# Fitting an antibody Fv to a loop-rich site on a DUF4286 family protein

This site on a DUF4286 family protein from unclassified Betaproteobacteria poses a mixed chemical problem. Nonpolar side chains lie among charged residues and exposed loop backbone, so a binder must cover the former without leaving the polar groups short of partners. All structures and binding effects described here are computed, not measured.

Target sequence: MKTRTLLLLRFNIVAEKEDELNKWYDEVHLPSVVACPGFLSGRRFRANTLPTKAKGINVGKVAKYMTLYELESPAAYETKEFQQARGFREFVPFLSDVTLEMYEEIKCIEKEE

Starting Fv: VH: QVQLVQSGAEVKKPGSSVKVSCKASGGSFSDNIYSWVRQAPGQGLEWMGWIYPKYKQANYAQKFQGRVIITADESSNTAYMELNSLKSEDTAVYYCAKDKEYRDSPGSNSYGYYLDIWGQGTMVTVSS VL: DIVLTQTPLSLPVSLGDQASISCRSSQSVLSIEGNTDIHWYLQKPGQSPKLLIYKTSSRASGVPDRFSGSGSGTDFTLKISRVEAEDLGVYFCSQQYTSVKFTFGAGTKLELK

Co-folded model of the target and the binder:
């Protein structure tokens, strides 16, 4: 299998809009983006507390929410379908600490069963 | 249709605070976002923050975080900007402006903003 | 933070000249949460700034068609085909560099020779 491209989105949302954003994102936005050409999967994550033994490491700023998209290639970002599907609608004024990053897979090892 | 009328000029001493008002007329106050922008004499424009009155949600430029408080009173259709711990560098004209949303492309879920209506400005002078 | 670099800072003209003002953004296309559009404002002497061009190329209501905006990516241009006396003042470009925050260029003063 060819190497994977990842598109990683992180953000915070004000408490007053959090539930509304999560419902829209899970039910409408995530499915719409994953349906775009060249998108293979999308997963949403909420920040977790580090284990007690890991505390004391000076980790960087952590946004509460992260979305990880697996792409066939960077070209998936440039399609008209994705450019239509992307964005946060009316939630834009309530977001903070928004980052978008793209990574290429350089090594994959899977555990054999 | 929307007009923004600001409070009058103020002279302040260092260390004090100022609160500038911006009264909106001719539109739906609570449904609009309002920005505050300042301009030091002979200088450019500097965005300070905005307020969304309907949700009482404010956001601030990092430079002003902790010194600026932006509020709104829906009953009087008025936005306020309060700047604390004034220094001589805070001498400027302070503008309020109404943000206007748009889609960044047709059919997109992403929105952009620009400042479509500006108040007349309020001169704040900080001197000993 | 995003930096908008305007050139020139001062533009002496004669009435009837064509004028061209440049705005360059440090924001790349992949800084995704923010859109890449540029907005232009004109501040005439003794007045508040007024919207001139929004969304890179759209003229605000009442703005004459001698004003045109263009550009994409990081490079944007405002052109005035025939300068009139009422066009004199300081021109500012502006960009939204996150979903919420704005920045302005330093301004370009359009003035008579």
């Amino acid at each position: 299998m060819k190497t994977r491209t990842l598109l990683l989105l992180r953000f915070n949302i004000v408490a007053e809009k959090e539930d509304e954003l999560n419902k829209w994102y899970d039910e409408v936005h995530l499915p719409s983006v994953v349906a775009c050409p060249g998108f293979l999967s999308g997963r949403r994550f909420r920040a977790n507390t580090l284990p007690t033994k890991a505390k004391g490491i000076n980790v960087g700023k952590v946004a509460k929410y992260m979305t990880l998209y697996e792409l066939e290639s960077p070209a998936a970002y440039e399609t008209k379908e994705f450019q239509q599907a992307r964005g946060f609608r009316e939630f834009v004024p309530f977001l903070s600490d928004v980052t978008l990053e793209m990574y290429e897979e350089i090594k994959c090892i899977e555990k054999e069963e | 249709q929307v007009q923004l009328v600001q409070s009058g000029a103020e002279v302040k001493k260092p260390g004090s605070s100022v609160k500038v008002s911006c009264k909106a007329s001719g539109g739906s106050f609570s449904d609009n976002i309002y920005s505050w922008v300042r301009q030091a004499p002979g200088q450019g424009l500097e965005w300070m923050g905005w307020i969304y009155p309907k949700y009482k949600q404010a956001n601030y430029a990092q430079k002003f975080q902790g010194r600026v408080i932006i509020t709104a009173d829906e009953s009087s259709n008025t936005a306020y900007m309060e700047l604390n711990s004034l220094k001589s560098e805070d001498t400027a004209v302070y503008y309020c402006a109404k943000d206007k949303e748009y889609r960044d492309s047709p059919g997109s879920n992403s929105y952009g903003y620009y400042l479509d209506i500006w108040g007349q400005g309020t001169m704040v002078t900080v001197s000993s | 933070d995003i930096v908008l670099t305007q050139t020139p800072l001062s533009l002496p003209v004669s009435l009837g000249d064509q004028a061209s003002i440049s705005c360059r953004s440090s924001q790349s296309v992949l800084s995704i949460e923010g859109n890449t559009d540029i907005h232009w404002y004109l501040q005439k002497p003794g007045q508040s700034p007024k919207l001139l061009i929004y969304k890179t190329s759209s003229r605000a209501s009442g703005v004459p068609d001698r004003f045109s905006g263009s550009g994409s990516g990081t490079d944007f241009t405002l052109k005035i085909s025939r300068v009139e006396a009422e066009d004199l003042g300081v021109y500012f470009c502006s960009q939204q560099y996150t979903s919420v925050k704005f920045t302005f260029g330093a301004g370009t003063k359009l003035e008579l020779k």

H: and L: mark the binder's heavy and light chains, each numbered sequentially, and unprefixed residues belong to the target. Initially, H:Ile33, H:Trp50, H:Tyr52, H:Tyr113 and L:Val100 surround Pro93, while CDR-H3 also reaches Arg89. Each step is compared with the parent sequence, the best design up to that point.

## Step 1: H:D104Y and L:I32G

H:D104Y in CDR-H3 and L:I32G in CDR-L1 give a better predicted binder, and both enter the parent sequence. Neither residue at H:104 keeps a target contact, and L:Gly32 gives up the isoleucine's glancing contacts with Arg86 and Leu100. Elsewhere, H:Ser110 gains a hydrogen bond to the Arg86 backbone, and L:Leu30 leaves Tyr77. The loops may be settling differently, but neither change can be credited alone.

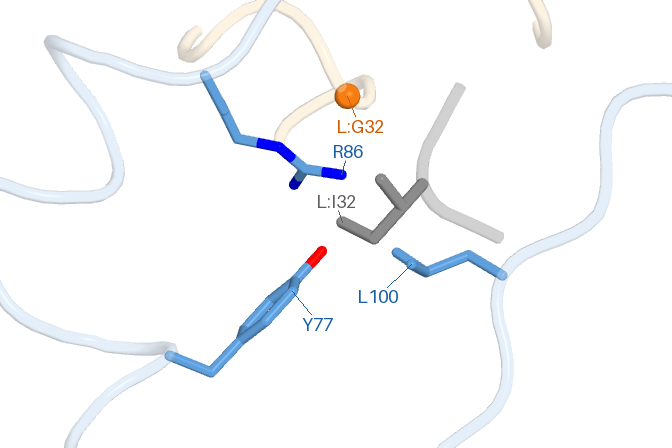
L:I32G with Tyr77, Arg86 and Leu100, showing the old side chain in gray, the new residue in orange and the target's residues in blue. In every panel, a dashed line is a polar contact in that particular model; the discussion ignores those that don't recur across predictions.

## Step 2: L:S31D and L:G32I

With L:S31D and L:G32I, the Fv is a far poorer predicted binder. L:Ser31 only grazes Arg86, and L:Gly32 has no lasting contact. Aspartate could in principle pair with that arginine, but the variant cannot be placed reliably, so its contacts are unknown.

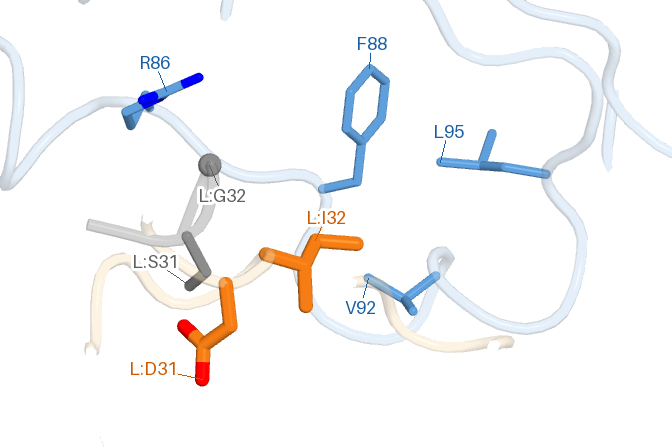
L:S31D and L:G32I overlaid on the parent pose, with Arg86, Phe88, Val92 and Leu95.

## Step 3: H:Y55F and L:V100I

Combining H:Y55F in CDR-H2 with L:V100I in CDR-L3 yields a much poorer predicted binder. H:Tyr55 lies against Lys17 and Phe94 and hydrogen-bonds to the lysine, while L:Val100 brushes Val92 and Leu95. No dependable pose emerges; the missing hydroxyl or the larger isoleucine could be responsible.

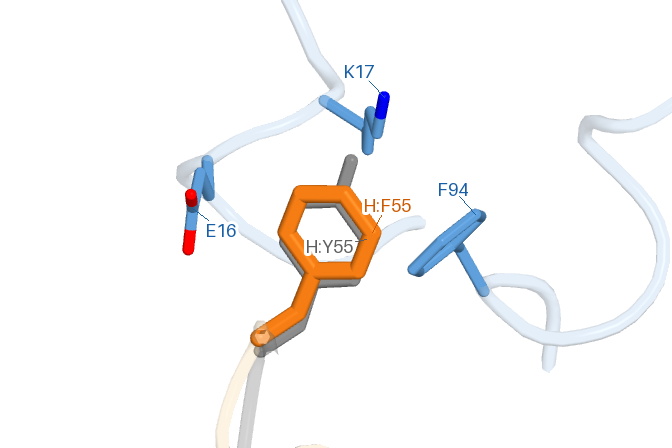
H:Y55F superimposed on the parent pose beside Glu16, Lys17 and Phe94.

## Step 4: H:N109F and L:S99L

H:N109F plus L:S99L makes a far poorer predicted binder. H:Asn109 hydrogen-bonds to the Ala85 backbone, rests against Gly87 and Arg89, and pairs its main chain with those of Phe88 and Arg89. L:Ser99 touches Val92. The new contacts are uncertain, but phenylalanine cannot replace the amide's hydrogen bond, and both changes add bulk where room may be limited.

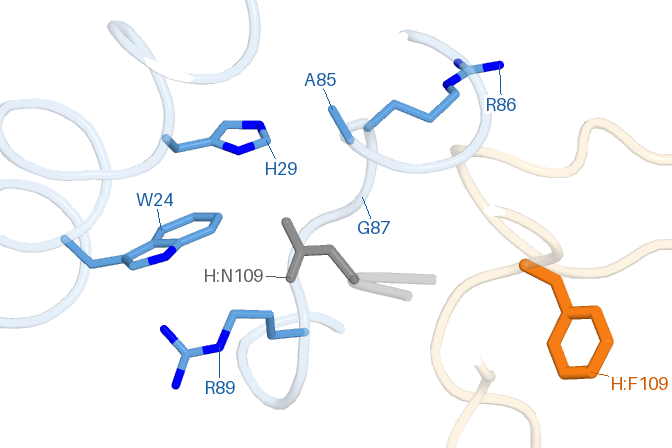
H:N109F on the parent pose, with Trp24, His29, Ala85, Arg86, Gly87 and Arg89.

## Step 5: H:N59Q and H:G107L

A much poorer predicted binder results from H:N59Q in CDR-H2 and H:G107L in CDR-H3. H:Asn59 hydrogen-bonds to the Pro93 backbone, and H:Gly107 skims Gln84. A longer amide might overshoot its partner, or leucine might restrict the loop, though no reliable structure shows which.

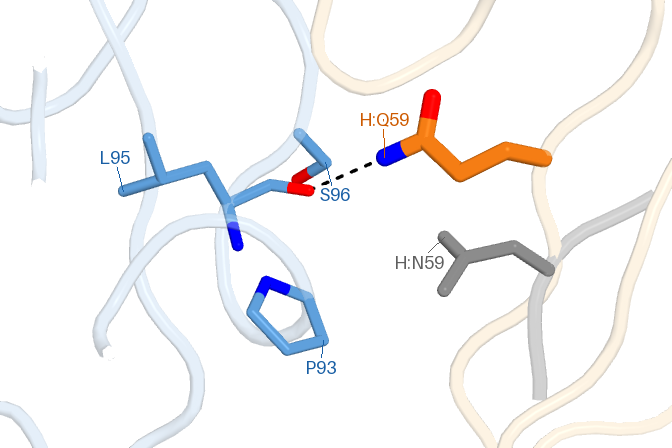
H:N59Q near Pro93, Leu95 and Ser96.

## Step 6: H:I33Y and H:S110N

The variant carrying H:I33Y in CDR-H1 and H:S110N in CDR-H3 is a far poorer predicted binder. H:Ile33 sits against Pro93, and H:Ser110 bonds to the Arg86 backbone. Both replacements are larger and could disturb these contacts, but the variant's placement is unresolved.

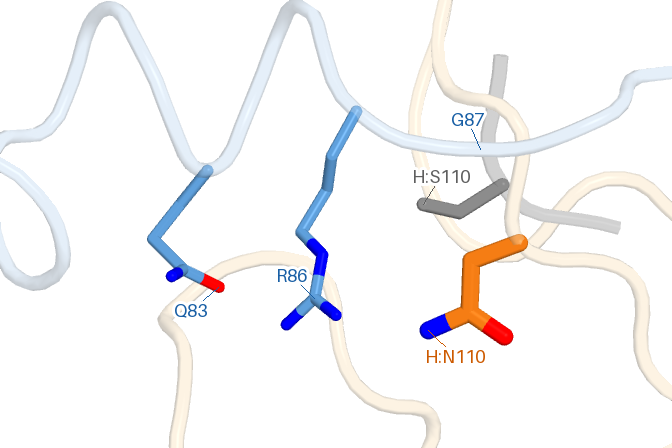
H:S110N overlaid on the parent pose, with Gln83, Arg86 and Gly87.

## Step 7: H:Y55M and L:G32Y

Together, H:Y55M and L:G32Y produce a much poorer predicted binder. Methionine lacks the ring and hydroxyl that H:Tyr55 presents to Lys17 and Phe94, while L:Tyr32 adds bulk where glycine has no steady partner. Without a trustworthy pose, either remains a plausible cause.

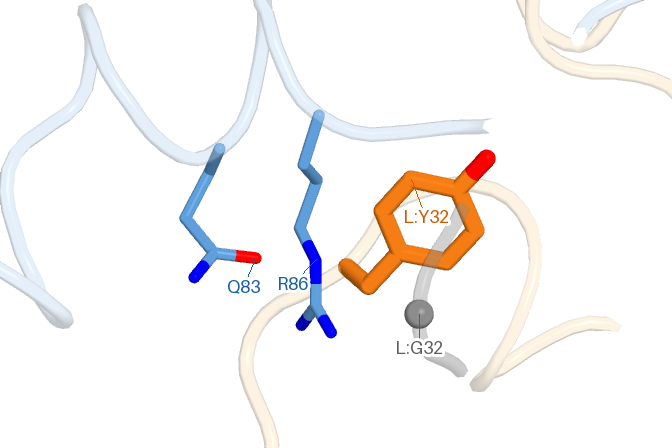
L:G32Y set on the parent pose near Gln83 and Arg86.

## Step 8: H:N59I and H:Y111F

H:N59I with H:Y111F gives a poorer predicted binder. The isoleucine side chain cannot hydrogen-bond to the Pro93 backbone as H:Asn59 does. Phenylalanine keeps the ring that H:Tyr111 lays against Arg89 and Glu90, perhaps limiting the damage, although the new arrangement is uncertain.

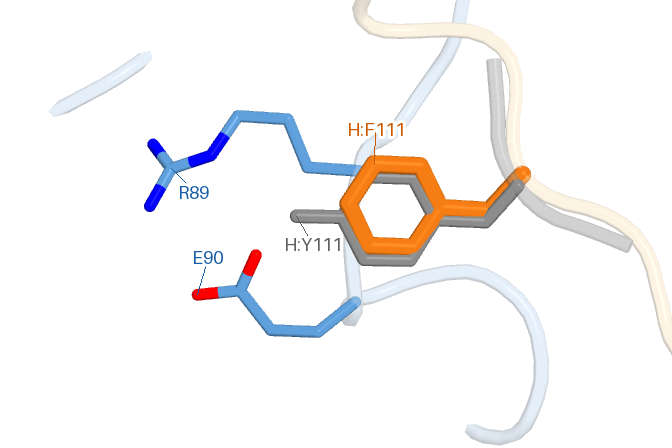
H:Y111F beside Arg89 and Glu90.

## Step 9: H:S108T and L:G32R

After H:S108T and L:G32R, the design is a far poorer predicted binder. H:Ser108 only just reaches Gln84, L:Gly32 holds no contact, and the variant has no credible pose. These sparse contacts do not explain the loss.

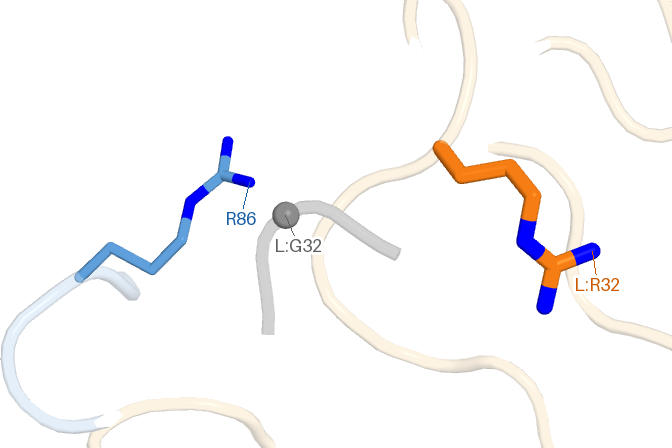
L:G32R superimposed on the parent pose, with Arg86.

## Step 10: H:Y55F and H:Y111E

Pairing H:Y55F with H:Y111E makes a much poorer predicted binder. The hydroxyl that bonds to Lys17 disappears, as does the ring against Arg89 and Glu90. Glutamate might attract the arginine but be repelled by Glu90; the modelled complex is too uncertain to tell.

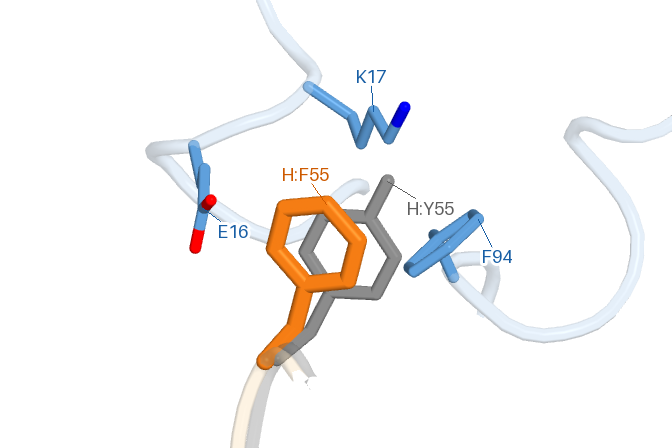
H:Y55F on the parent pose, with Glu16, Lys17 and Phe94.

## Step 11: H:Q57L

H:Q57L alone, in CDR-H2, gives a better predicted binder and joins the parent sequence. Both glutamine and leucine contact Val14 and Phe94. Since the partners stay the same, the gain probably comes from matching a nonpolar patch with a nonpolar side chain.

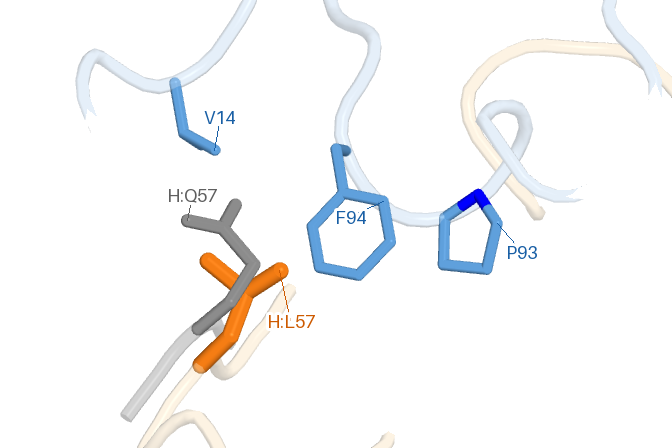
H:Q57L with Val14, Pro93 and Phe94.

## Step 12: H:I33H

The single change H:I33H yields a far poorer predicted binder. Histidine still meets Pro93, but L:Thr98 loses its contact with Val98. A flat, polar ring seems to suit the proline less well than an aliphatic side chain does.

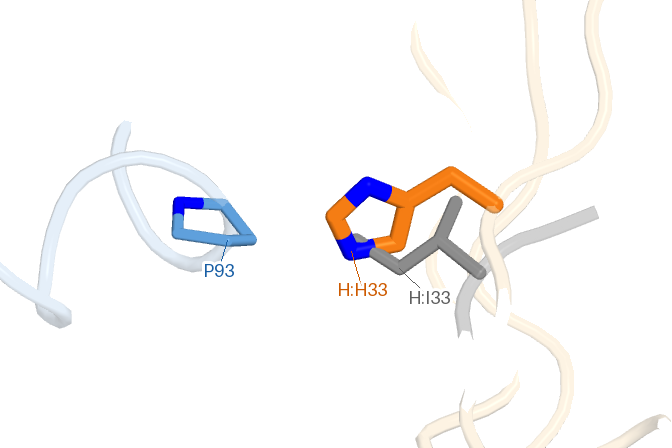
H:I33H next to Pro93.

## Step 13: H:Y52R and H:Y55F

H:Y52R and H:Y55F leave the Fv a much poorer predicted binder. H:Tyr52 covers Pro93 and Phe94, with H:Tyr55 alongside on Lys17 and Phe94. Placing a charge on this nonpolar surface is plausibly costly, but the variant lacks a reliable pose and the two effects cannot be separated.

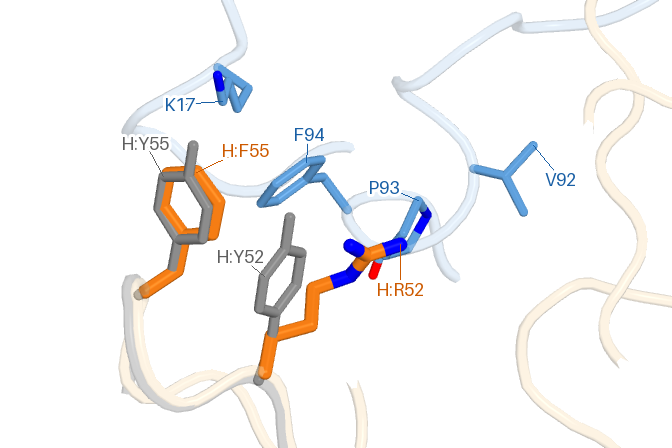
H:Y52R and H:Y55F overlaid on the parent pose, with Lys17, Val92, Pro93 and Phe94.

## Step 14: H:S110N and H:Y114F

With H:S110N and H:Y114F in CDR-H3, the design is a better predicted binder and becomes the parent sequence. H:110 keeps its main-chain hydrogen bond to Arg86, and H:114 has no steady contact before or after, so the contacts leave the gain unexplained. Because asparagine is accepted here, H:I33Y looks the likelier cause of the loss in step 6.

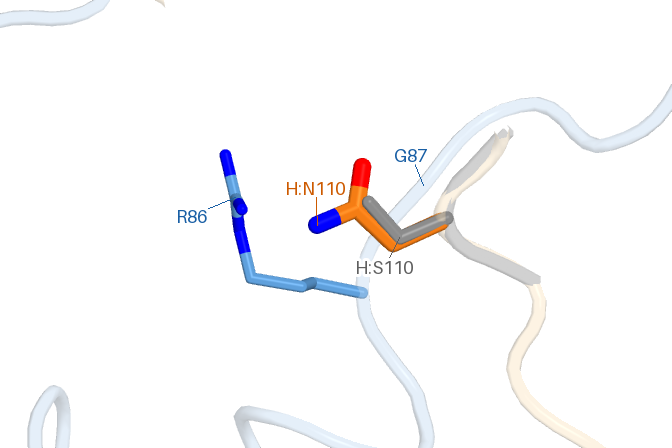
H:S110N beside Arg86 and Gly87.

## Step 15: H:I33L

H:I33L gives a roughly equivalent predicted binder, and the parent sequence keeps isoleucine. Leucine preserves the Pro93 contact, while L:Thr98 again parts from Val98. That lost contact alone is therefore unlikely to explain the histidine result in step 12.

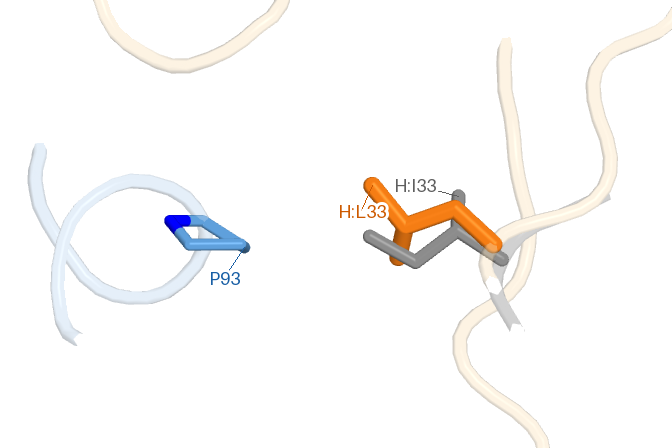
H:I33L next to Pro93.

## Step 16: H:Y111R and H:Y113L

A far poorer predicted binder comes from H:Y111R with H:Y113L. H:Tyr111 lies along Arg89 and Glu90, and H:Tyr113 covers Val92 and Pro93. The new pose is unresolved, but losing both rings may reduce packing, and the added arginine may repel Arg89.

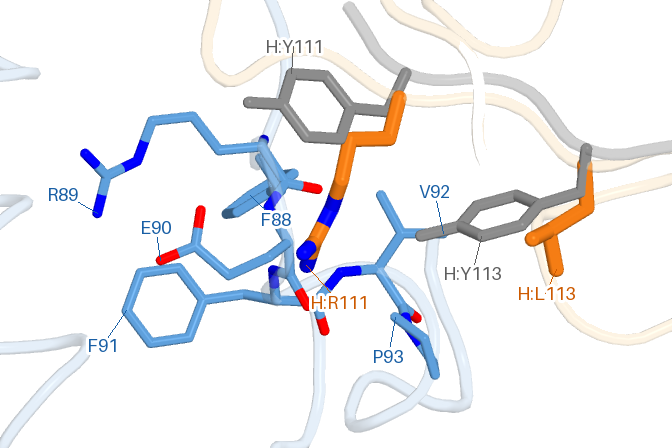
H:Y111R and H:Y113L on the parent pose, with the target stretch from Phe88 to Pro93.

## The resulting design

The best design comes from step 14 and carries H:Q57L, H:D104Y, H:S110N, H:Y114F and L:I32G. It is a far better predicted binder than the starting Fv, with an interface modelled at moderate confidence.

Final Fv: VH: QVQLVQSGAEVKKPGSSVKVSCKASGGSFSDNIYSWVRQAPGQGLEWMGWIYPKYKLANYAQKFQGRVIITADESSNTAYMELNSLKSEDTAVYYCAKDKEYRYSPGSNNYGYFLDIWGQGTMVTVSS VL: DIVLTQTPLSLPVSLGDQASISCRSSQSVLSGEGNTDIHWYLQKPGQSPKLLIYKTSSRASGVPDRFSGSGSGTDFTLKISRVEAEDLGVYFCSQQYTSVKFTFGAGTKLELK

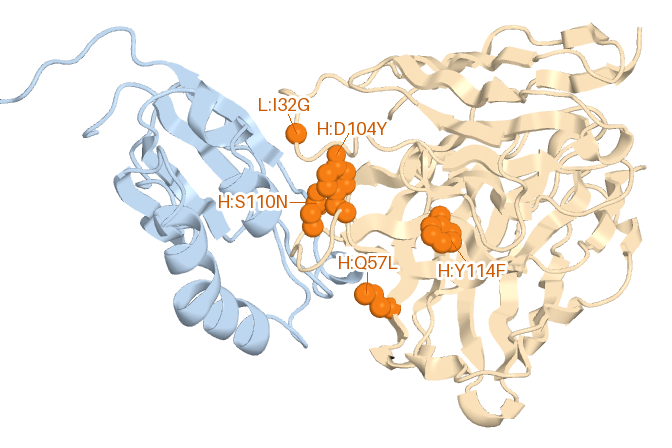
The whole final complex, with the target in pale blue, the binder in pale orange and side chains that differ from the start as orange spheres.

## What this target wants from a binder

The predictions favor a nonpolar enclosure for Pro93 and Phe94, built from H:Ile33, H:Trp50, H:Tyr52, H:Tyr55, H:Leu57, H:Tyr113 and L:Val100. Single changes give the clearest guidance: leucine over glutamine at H:57, and isoleucine or leucine over histidine at H:33.

Beside this patch, the models favor hydrogen bonds, many involving backbone. H:Ser105, H:Pro106 and H:Gly107 engage Gln84, while H:Asn109 and H:Asn110 follow the target's main chain between Gln84 and Arg89. L:Ser99 bonds to the Leu95 backbone, and H:Tyr55 to Lys17. An aromatic ring at H:111 appears to suit Arg89 and Glu90.

Predicted binding falls in variants that put charge at H:52 or H:111, replace H:Tyr55, H:Asn59 or H:Asn109, or enlarge L:Gly32. All of these changes come in pairs, so they mark risks to avoid without establishing the cost of any one.